The binder covers a mostly helical surface of a DUF1492 domain-containing protein, where hydrophobic side chains lie among several arginines, an aspartate and a tyrosine. The binder is a nanobody, and numbering runs sequentially along each chain rather than following an antibody scheme.

Target: MRPKDYLSQVRHIDNEIDSKIKLLEDLRARAMSIGSLEVKDKVQSSGGLDFSDWMDRYVDLQKEVTDKVDELIDLKQRIISQIDRMENPLYRLILVSRYLRDMRLGEIAARYNYNYGYIKNAHGNALLEFKEKNPEVFHD

Starting design: QVQLVESGGGLVQVGGSLRLSCVVSGSVSNILEIGWYRQAPGKRREMVADIVFHDIISYAGSVKGRFTISRDNAKKTSYLQMNNVKPEDTGVYYCRLLSVFDYWGQGTQVTVSS

Predicted structure:
Amino acid sequence: MRPKDYLSQVRHIDNEIDSKIKLLEDLRARAMSIGSLEVKDKVQSSGGLDFSDWMDRYVDLQKEVTDKVDELIDLKQRIISQIDRMENPLYRLILVSRYLRDMRLGEIAARYNYNYGYIKNAHGNALLEFKEKNPEVFHD
Amino acid sequence: QVQLVESGGGLVQVGGSLRLSCVVSGSVSNILEIGWYRQAPGKRREMVADIVFHDIISYAGSVKGRFTISRDNAKKTSYLQMNNVKPEDTGVYYCRLLSVFDYWGQGTQVTVSS
Repeated sequence: MRPKDYLSQVRHIDNEIDSKIKLLEDLRARAMSIGSLEVKDKVQSSGGLDFSDWMDRYVDLQKEVTDKVDELIDLKQRIISQIDRMENPLYRLILVSRYLRDMRLGEIAARYNYNYGYIKNAHGNALLEFKEKNPEVFHD
Repeated sequence: QVQLVESGGGLVQVGGSLRLSCVVSGSVSNILEIGWYRQAPGKRREMVADIVFHDIISYAGSVKGRFTISRDNAKKTSYLQMNNVKPEDTGVYYCRLLSVFDYWGQGTQVTVSS
């Protein structure tokens, strides 16, 4: 696994959580707004099966969100500690800002008064130091 | 349980000075940012100064050279020294502590008058 792929897991897990929360909101809205009228038409013959199935799916999805939030917390704690092993303060700033503060490289350059090309090259070098200081994470 | 409490706000004359403090209660590990933000009425909250990852300090262009952020780790306190204040510095000042979680204080009002 490349250092960039490892660090990008934060954003990927965060996107999964957001998608699942949107699905939770959609399920909740259907139950509360309109589904009760059409569900009543269906449910007169099949009782609480549709509601029970909806409930099971809703509860399962809530657990998936909780599990993913816990995973994100654990990953962030590990990454913070791993970045802290690095010696170059600019490289630490770039990795924290890019992967834990969700800033694009252009925003980092503008915020801290650096040339964009310089930050882009420094980002590549920061990933190399991250790999070097964290050999237990990056096996061949 | 983590709480951030700002103090030191108030009324200050143009060109004057004011020192804001932010005390952290509770334990926080893995601190990424200690910052000061401000919000004028009808505007979005904006960064004023921050300390990122132990020792990288930056300032908004509008306050650079006039404001200084610092911290005292033993007292779990961050400071914003505001010098040569201007009317545009008026607003509610919030301290921020970013770790795995994002913590904000309730804010302290700063009003700059002529």

Residues below belong to the binder unless assigned to the target. At the start, E33 in CDR1 and D50 and D55 in CDR2 pair with target arginines. L32, V52, F53 and I56 cover hydrophobic surface, while CDR3 reaches target I73. All structures and outcomes are computational, coming from prediction rather than from an assay.

## Round 1: positions 50 and 54

Modeling suggests that, with D to W at position 50 and H to K at position 54, the binder loses much of its affinity. D50 previously formed salt bridges with target R101 and R111, and H54 hydrogen-bonded to target D84. The variant cannot be placed reliably, perhaps because tryptophan crowds the arginines. The starting design stays.

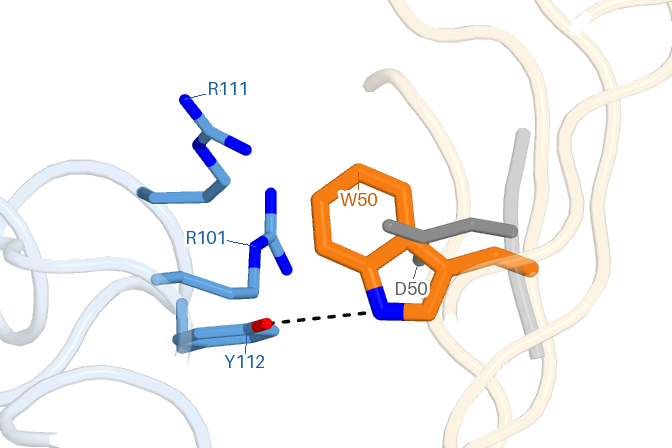
D to W at position 50, with the old side chain gray, the new one orange, and target R101, R111 and Y112 blue. These views use one predicted model apiece and draw its polar contacts as dashes; the text follows the consensus of the predictions, so the two can differ.

## Round 2: positions 53 and 56

The model says that F to Y at position 53 and I to M at position 56 strengthen the interface. Y53 retains the ring's contacts, including target R92 and V96, and adds hydrogen bonds to the side chain and backbone of target D84. M56 touches target L93 as isoleucine did, so the new hydroxyl is the likelier contributor. Both substitutions carry forward.

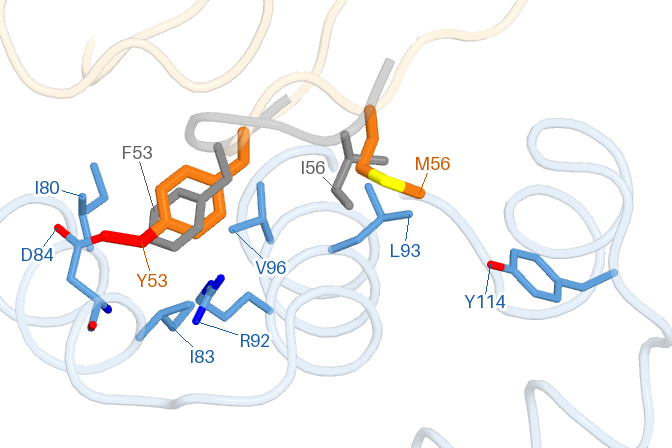
F to Y at position 53 and I to M at position 56, with target D84, R92, L93 and V96.

## Round 3: positions 50 and 54

Together, D to Q at position 50 and H to Y at position 54 are predicted to impair binding severely. Glutamine puts a longer, neutral side chain beside target R101 and R111, whereas H54 was by now only grazing target D84. This suggests position 50 matters more, although no dependable pose emerges to show it. Neither is kept.

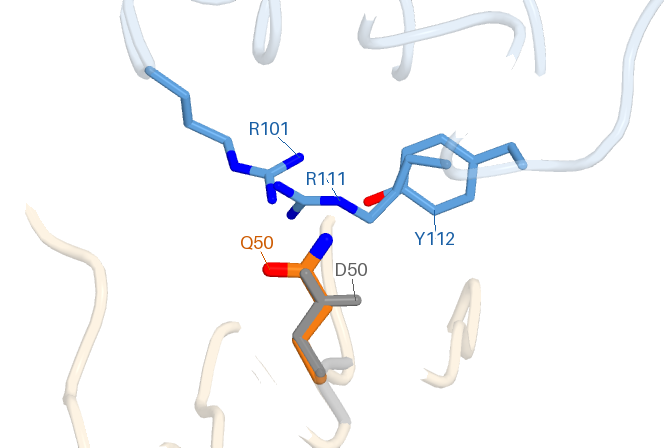
D to Q at position 50, overlaid on the earlier pose beside target R101, R111 and Y112.

## Round 4: positions 30, 32 and 33

With N to I at position 30, L to V at position 32 and E to D at position 33, predicted binding appears greatly diminished. In CDR1, N30 touched target I80, L32 covered target I80, V96 and L100, and E33 paired with target R101. The shorter residues at 32 and 33 may not reach these partners, but the variant's placement is uncertain. All three are dropped.

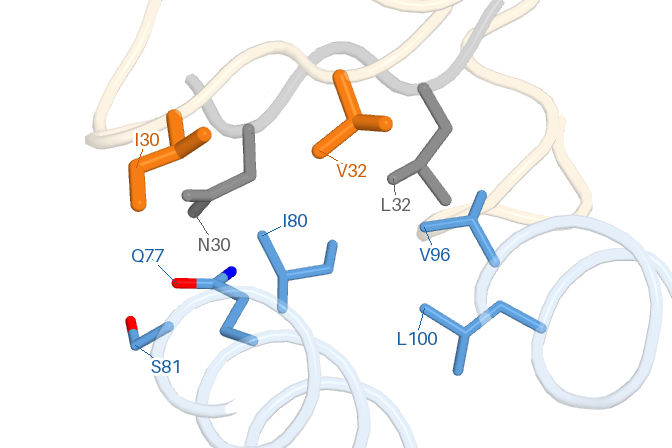
N to I at position 30 and L to V at position 32, with target I80, V96 and L100.

## Round 5: position 58

Modeling suggests that the binder gains affinity from S to A at position 58. Serine rested against target Y112, and alanine contacts both that tyrosine and target R111. A methyl group plausibly suits the ring and the arginine's aliphatic stem better than a polar hydroxyl does. A58 joins the best design so far.

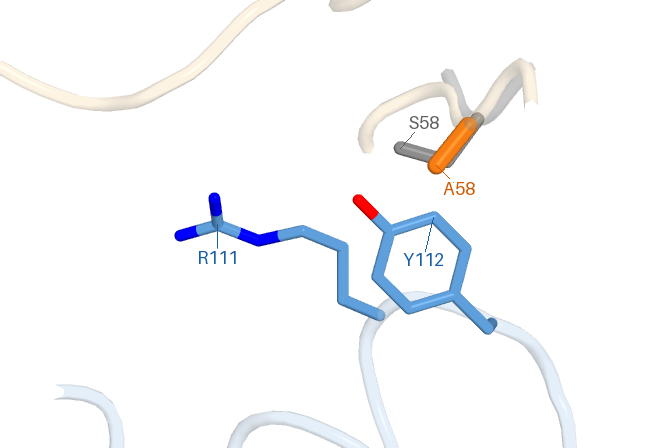
S to A at position 58, beside target R111 and Y112.

## Round 6: positions 33 and 53

According to the model, E to S at position 33 and Y to F at position 53 weaken the interface. S33 offers target R101 a hydrogen bond in place of a salt bridge, and F53 cannot hydrogen-bond to target D84. D50 also loses its bridge to target R111. These losses apparently outweigh a bridge gained between D55 and target R92, and the variant is set aside.

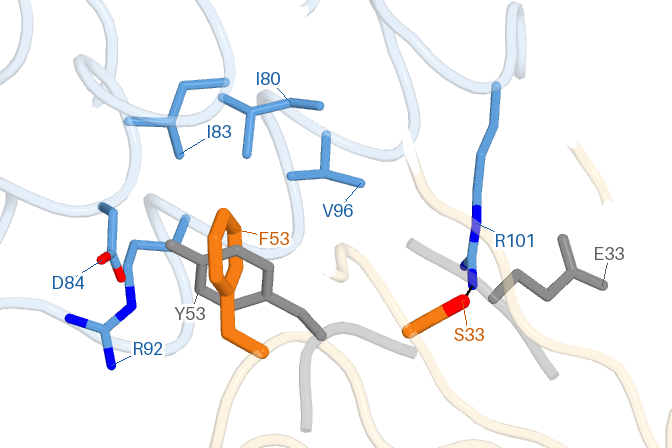
E to S at position 33 and Y to F at position 53, with target D84, R92 and R101.

## Round 7: positions 50, 53 and 58

The combination of D to K at position 50, Y to I at position 53 and A to D at position 58 is expected to impair binding sharply. No reliable complex is obtained. Lysine may be repelled by target R101 and R111, isoleucine lacks the hydroxyl that engaged target D84, and aspartate puts charge against target Y112. None is retained.

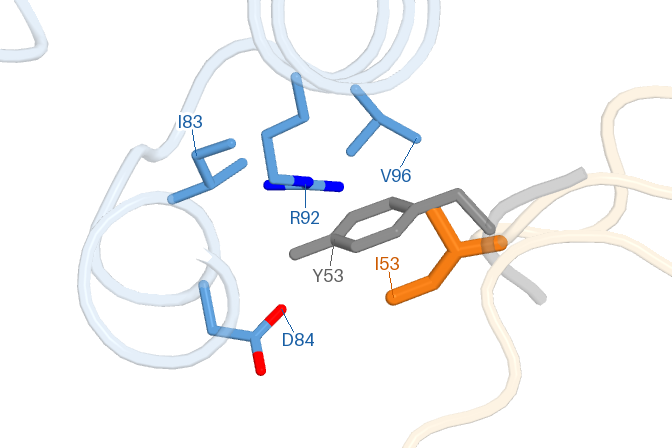
Y to I at position 53, overlaid on the earlier pose with target I83, D84, R92 and V96.

## Round 8: positions 53, 54 and 58

With Y to F at position 53, H to R at position 54 and A to S at position 58, computed binding appears diminished. R54 gains a salt bridge to target D84 but approaches the like charge of target R92. Y53's hydrogen bonds and A58's packing disappear, the binder shifts, and D50 loses both salt bridges. Any of these could contribute, and the substitutions are discarded.

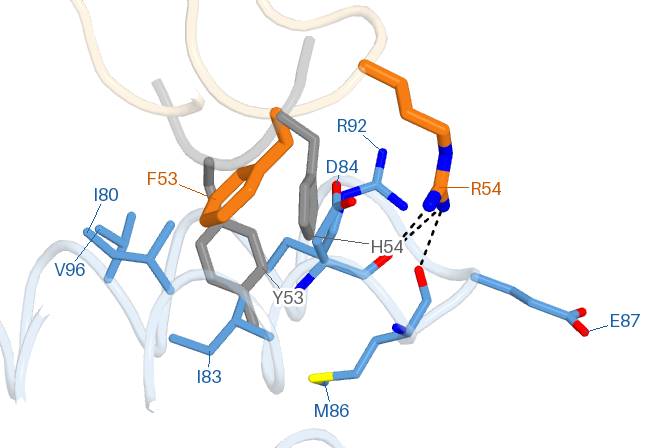
Y to F at position 53 and H to R at position 54 near target D84, M86 and R92, with the old binder overlaid on the new pose.

## Round 9: positions 53 and 101

Modeling suggests that Y to F at position 53 and F to G at position 101 cost the binder affinity. F53 keeps its hydrophobic contacts but gives up the hydrogen bonds to target D84, while glycine removes the CDR3 ring that lay against target I73. The two effects cannot be separated, and neither change is adopted.

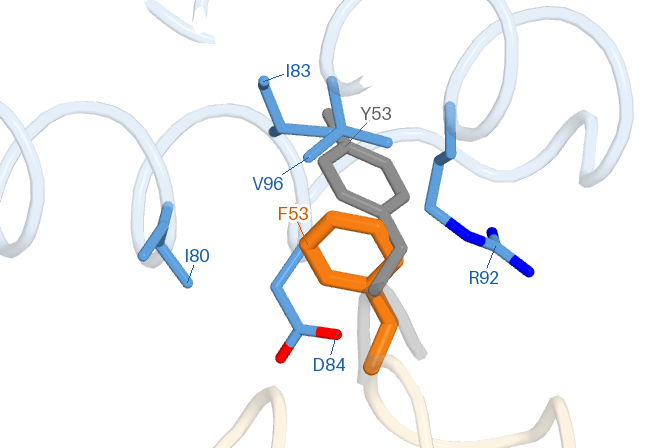
Y to F at position 53 near target D84, R92 and V96, with the old binder overlaid on the new pose.

## Round 10: positions 33 and 57

The model says that E to D at position 33 and I to V at position 57 greatly weaken the interface. The variant finds no convincing pose. Since I57 only brushed target Y112, the likelier cause is that aspartate, one methylene shorter than glutamate, reaches target R101 poorly. The best design so far is unchanged.

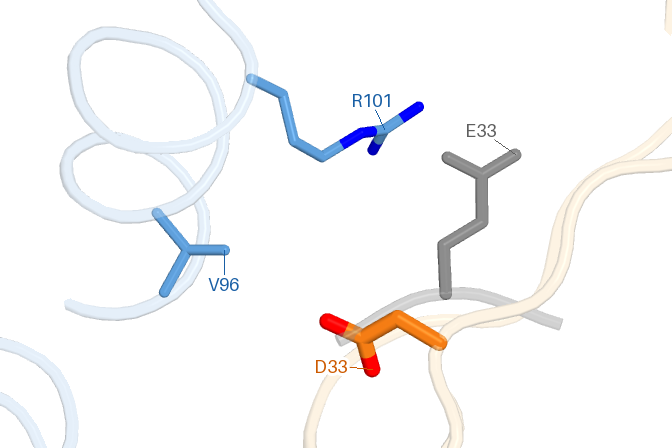
E to D at position 33, with target V96 and R101.

## Round 11: positions 52 and 54

Substituting V to G at position 52 and H to G at position 54 is predicted to improve binding. G52 gives up most of valine's contact with target L93 and R101, and position 54 has no stable partner before or after. E33 gains packing against target R101, and M56 against target Y112, but Y53 and V100 lose some contacts. The contacts do not clearly explain the gain; glycine may let CDR2 settle with less strain. Both substitutions are kept.

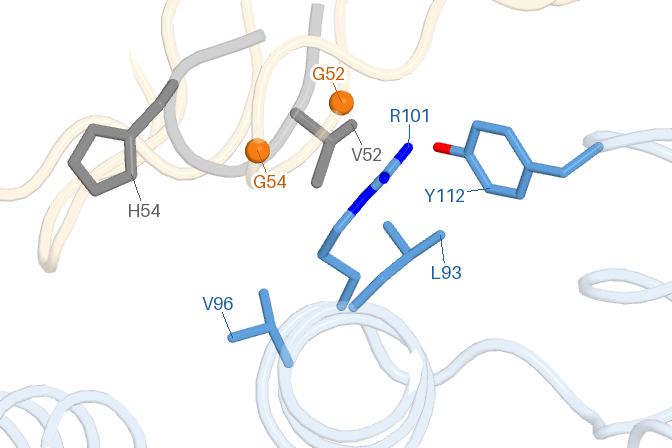
V to G at position 52 and H to G at position 54, with target L93, V96, R101 and Y112.

## Round 12: positions 53 and 56

With Y to F at position 53 and M to G at position 56, modeled binding appears reduced. The binder sits differently, with the ring at 53 leaving target D84, R92 and V96 for target L90, L93, Y112 and Y114. G56 merely skims target N113. Possibly the ring, lacking its hydrogen bond, drifts toward the surface methionine vacates. Both changes are dropped.

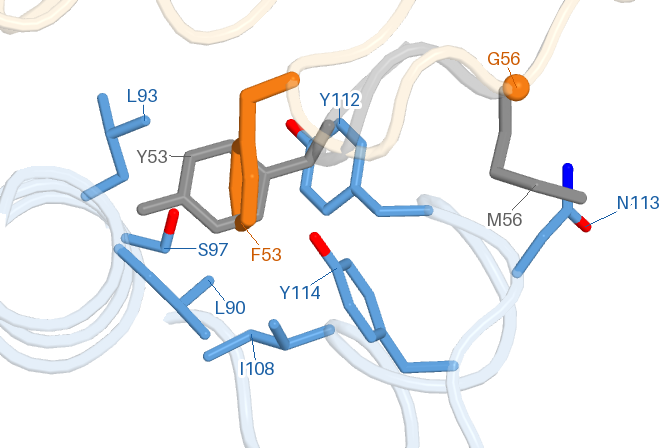
Y to F at position 53 and M to G at position 56 near target L90, L93 and Y112, with the old binder overlaid on the new pose.

## Round 13: positions 50 and 53

Modeling suggests a large loss of affinity upon D to E at position 50 and Y to F at position 53. Glutamate preserves the charge facing target R101 and R111 but may be too long, while phenylalanine removes the hydroxyl bonded to target D84. The complex is too uncertain to confirm either explanation, and the variant is not kept.

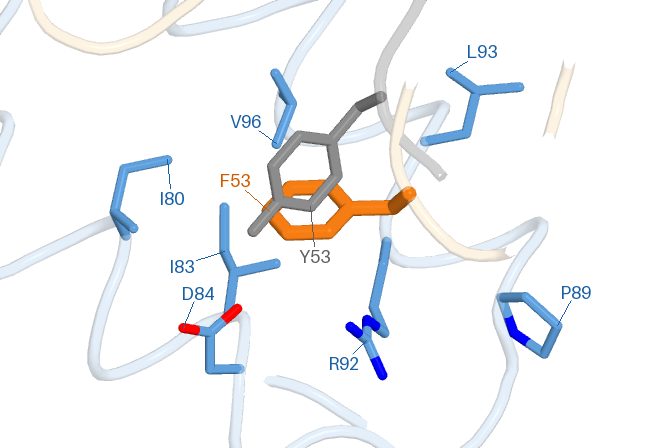
Y to F at position 53, with target D84, R92 and V96.

## Round 14: positions 50, 56 and 98

In the model, D to G at position 50, M to F at position 56 and L to V at position 98 strengthen the interface. F56 extends methionine's contacts with target L93 and Y112 to target P89 and L90. G50 forfeits both salt bridges, but E33 now pairs with target R111 as well as target R101, which may compensate. V98 still touches target R101, as L32 now does, although binder R96 brings a like charge near it. All three carry forward, their individual contributions unresolved.

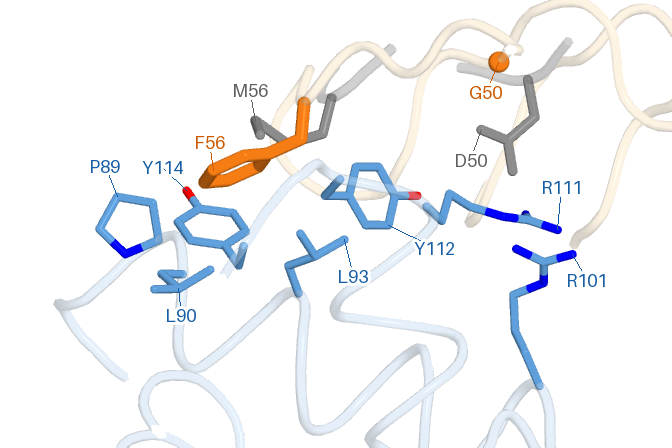
D to G at position 50 and M to F at position 56, with target P89, L90, L93, R101, R111 and Y112.

## Round 15: positions 53, 56 and 101

Together, Y to F at position 53, F to I at position 56 and F to L at position 101 are predicted to impair binding greatly. The ring at 53 again moves to target L90, L93 and Y112. I56 contacts only target Y112 and N113, and L101 loses target I73. Several anchors thus seem disturbed at once, and the variant is discarded.

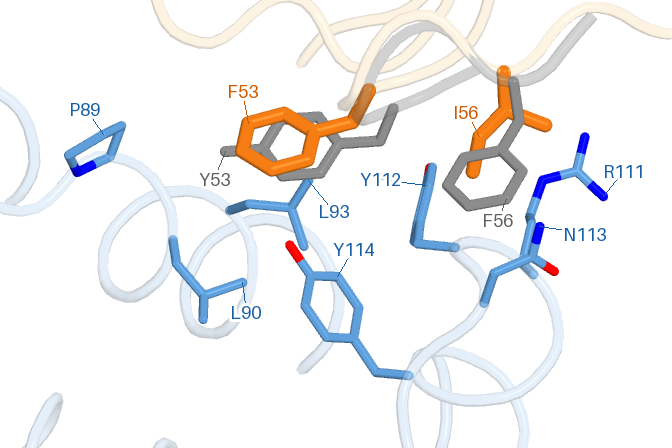
Y to F at position 53 and F to I at position 56 near target L90, L93 and Y112, with the old binder overlaid on the new pose.

## What the predictions favor

The best design overall comes from round 14 and is predicted to bind far better than the start. Its new residues are G50, G52, Y53, G54, F56, A58 and V98.

Final design: QVQLVESGGGLVQVGGSLRLSCVVSGSVSNILEIGWYRQAPGKRREMVAGIGYGDFIAYAGSVKGRFTISRDNAKKTSYLQMNNVKPEDTGVYYCRLVSVFDYWGQGTQVTVSS

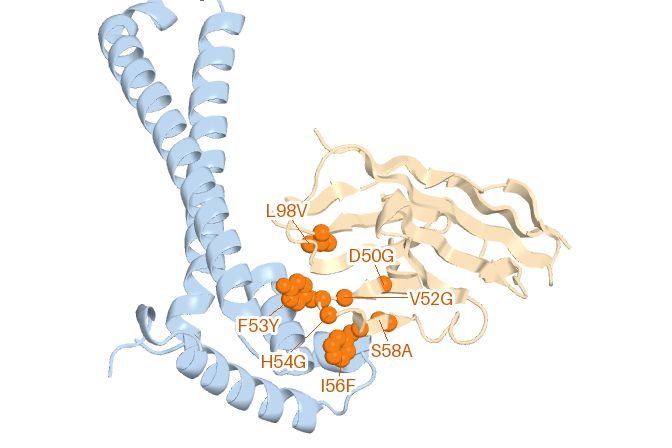
The final complex, with the target pale blue, the binder pale orange and side chains that differ from the start as orange spheres.

The predictions favor aromatic CDR2 anchors among small neighbors. Tyrosine at 53 packs against target R92 and V96 while hydrogen-bonding to target D84, and phenylalanine at 56 covers target P89, L90, L93 and Y112. Glycine is accommodated at 50, 52 and 54, and alanine at 58, the only substitution tested alone, is preferred to serine. A full-length glutamate at 33 engages target R101 and R111. Hydrophobic L32, V100 and F101 extend the interface toward target I80 and I73.

The predictions disfavor shortening E33, placing anything larger than aspartate at 50, removing the Y53 hydroxyl, or shrinking the side chains at 56 and 101. Each of these cautions is inferred from substitutions made in combination.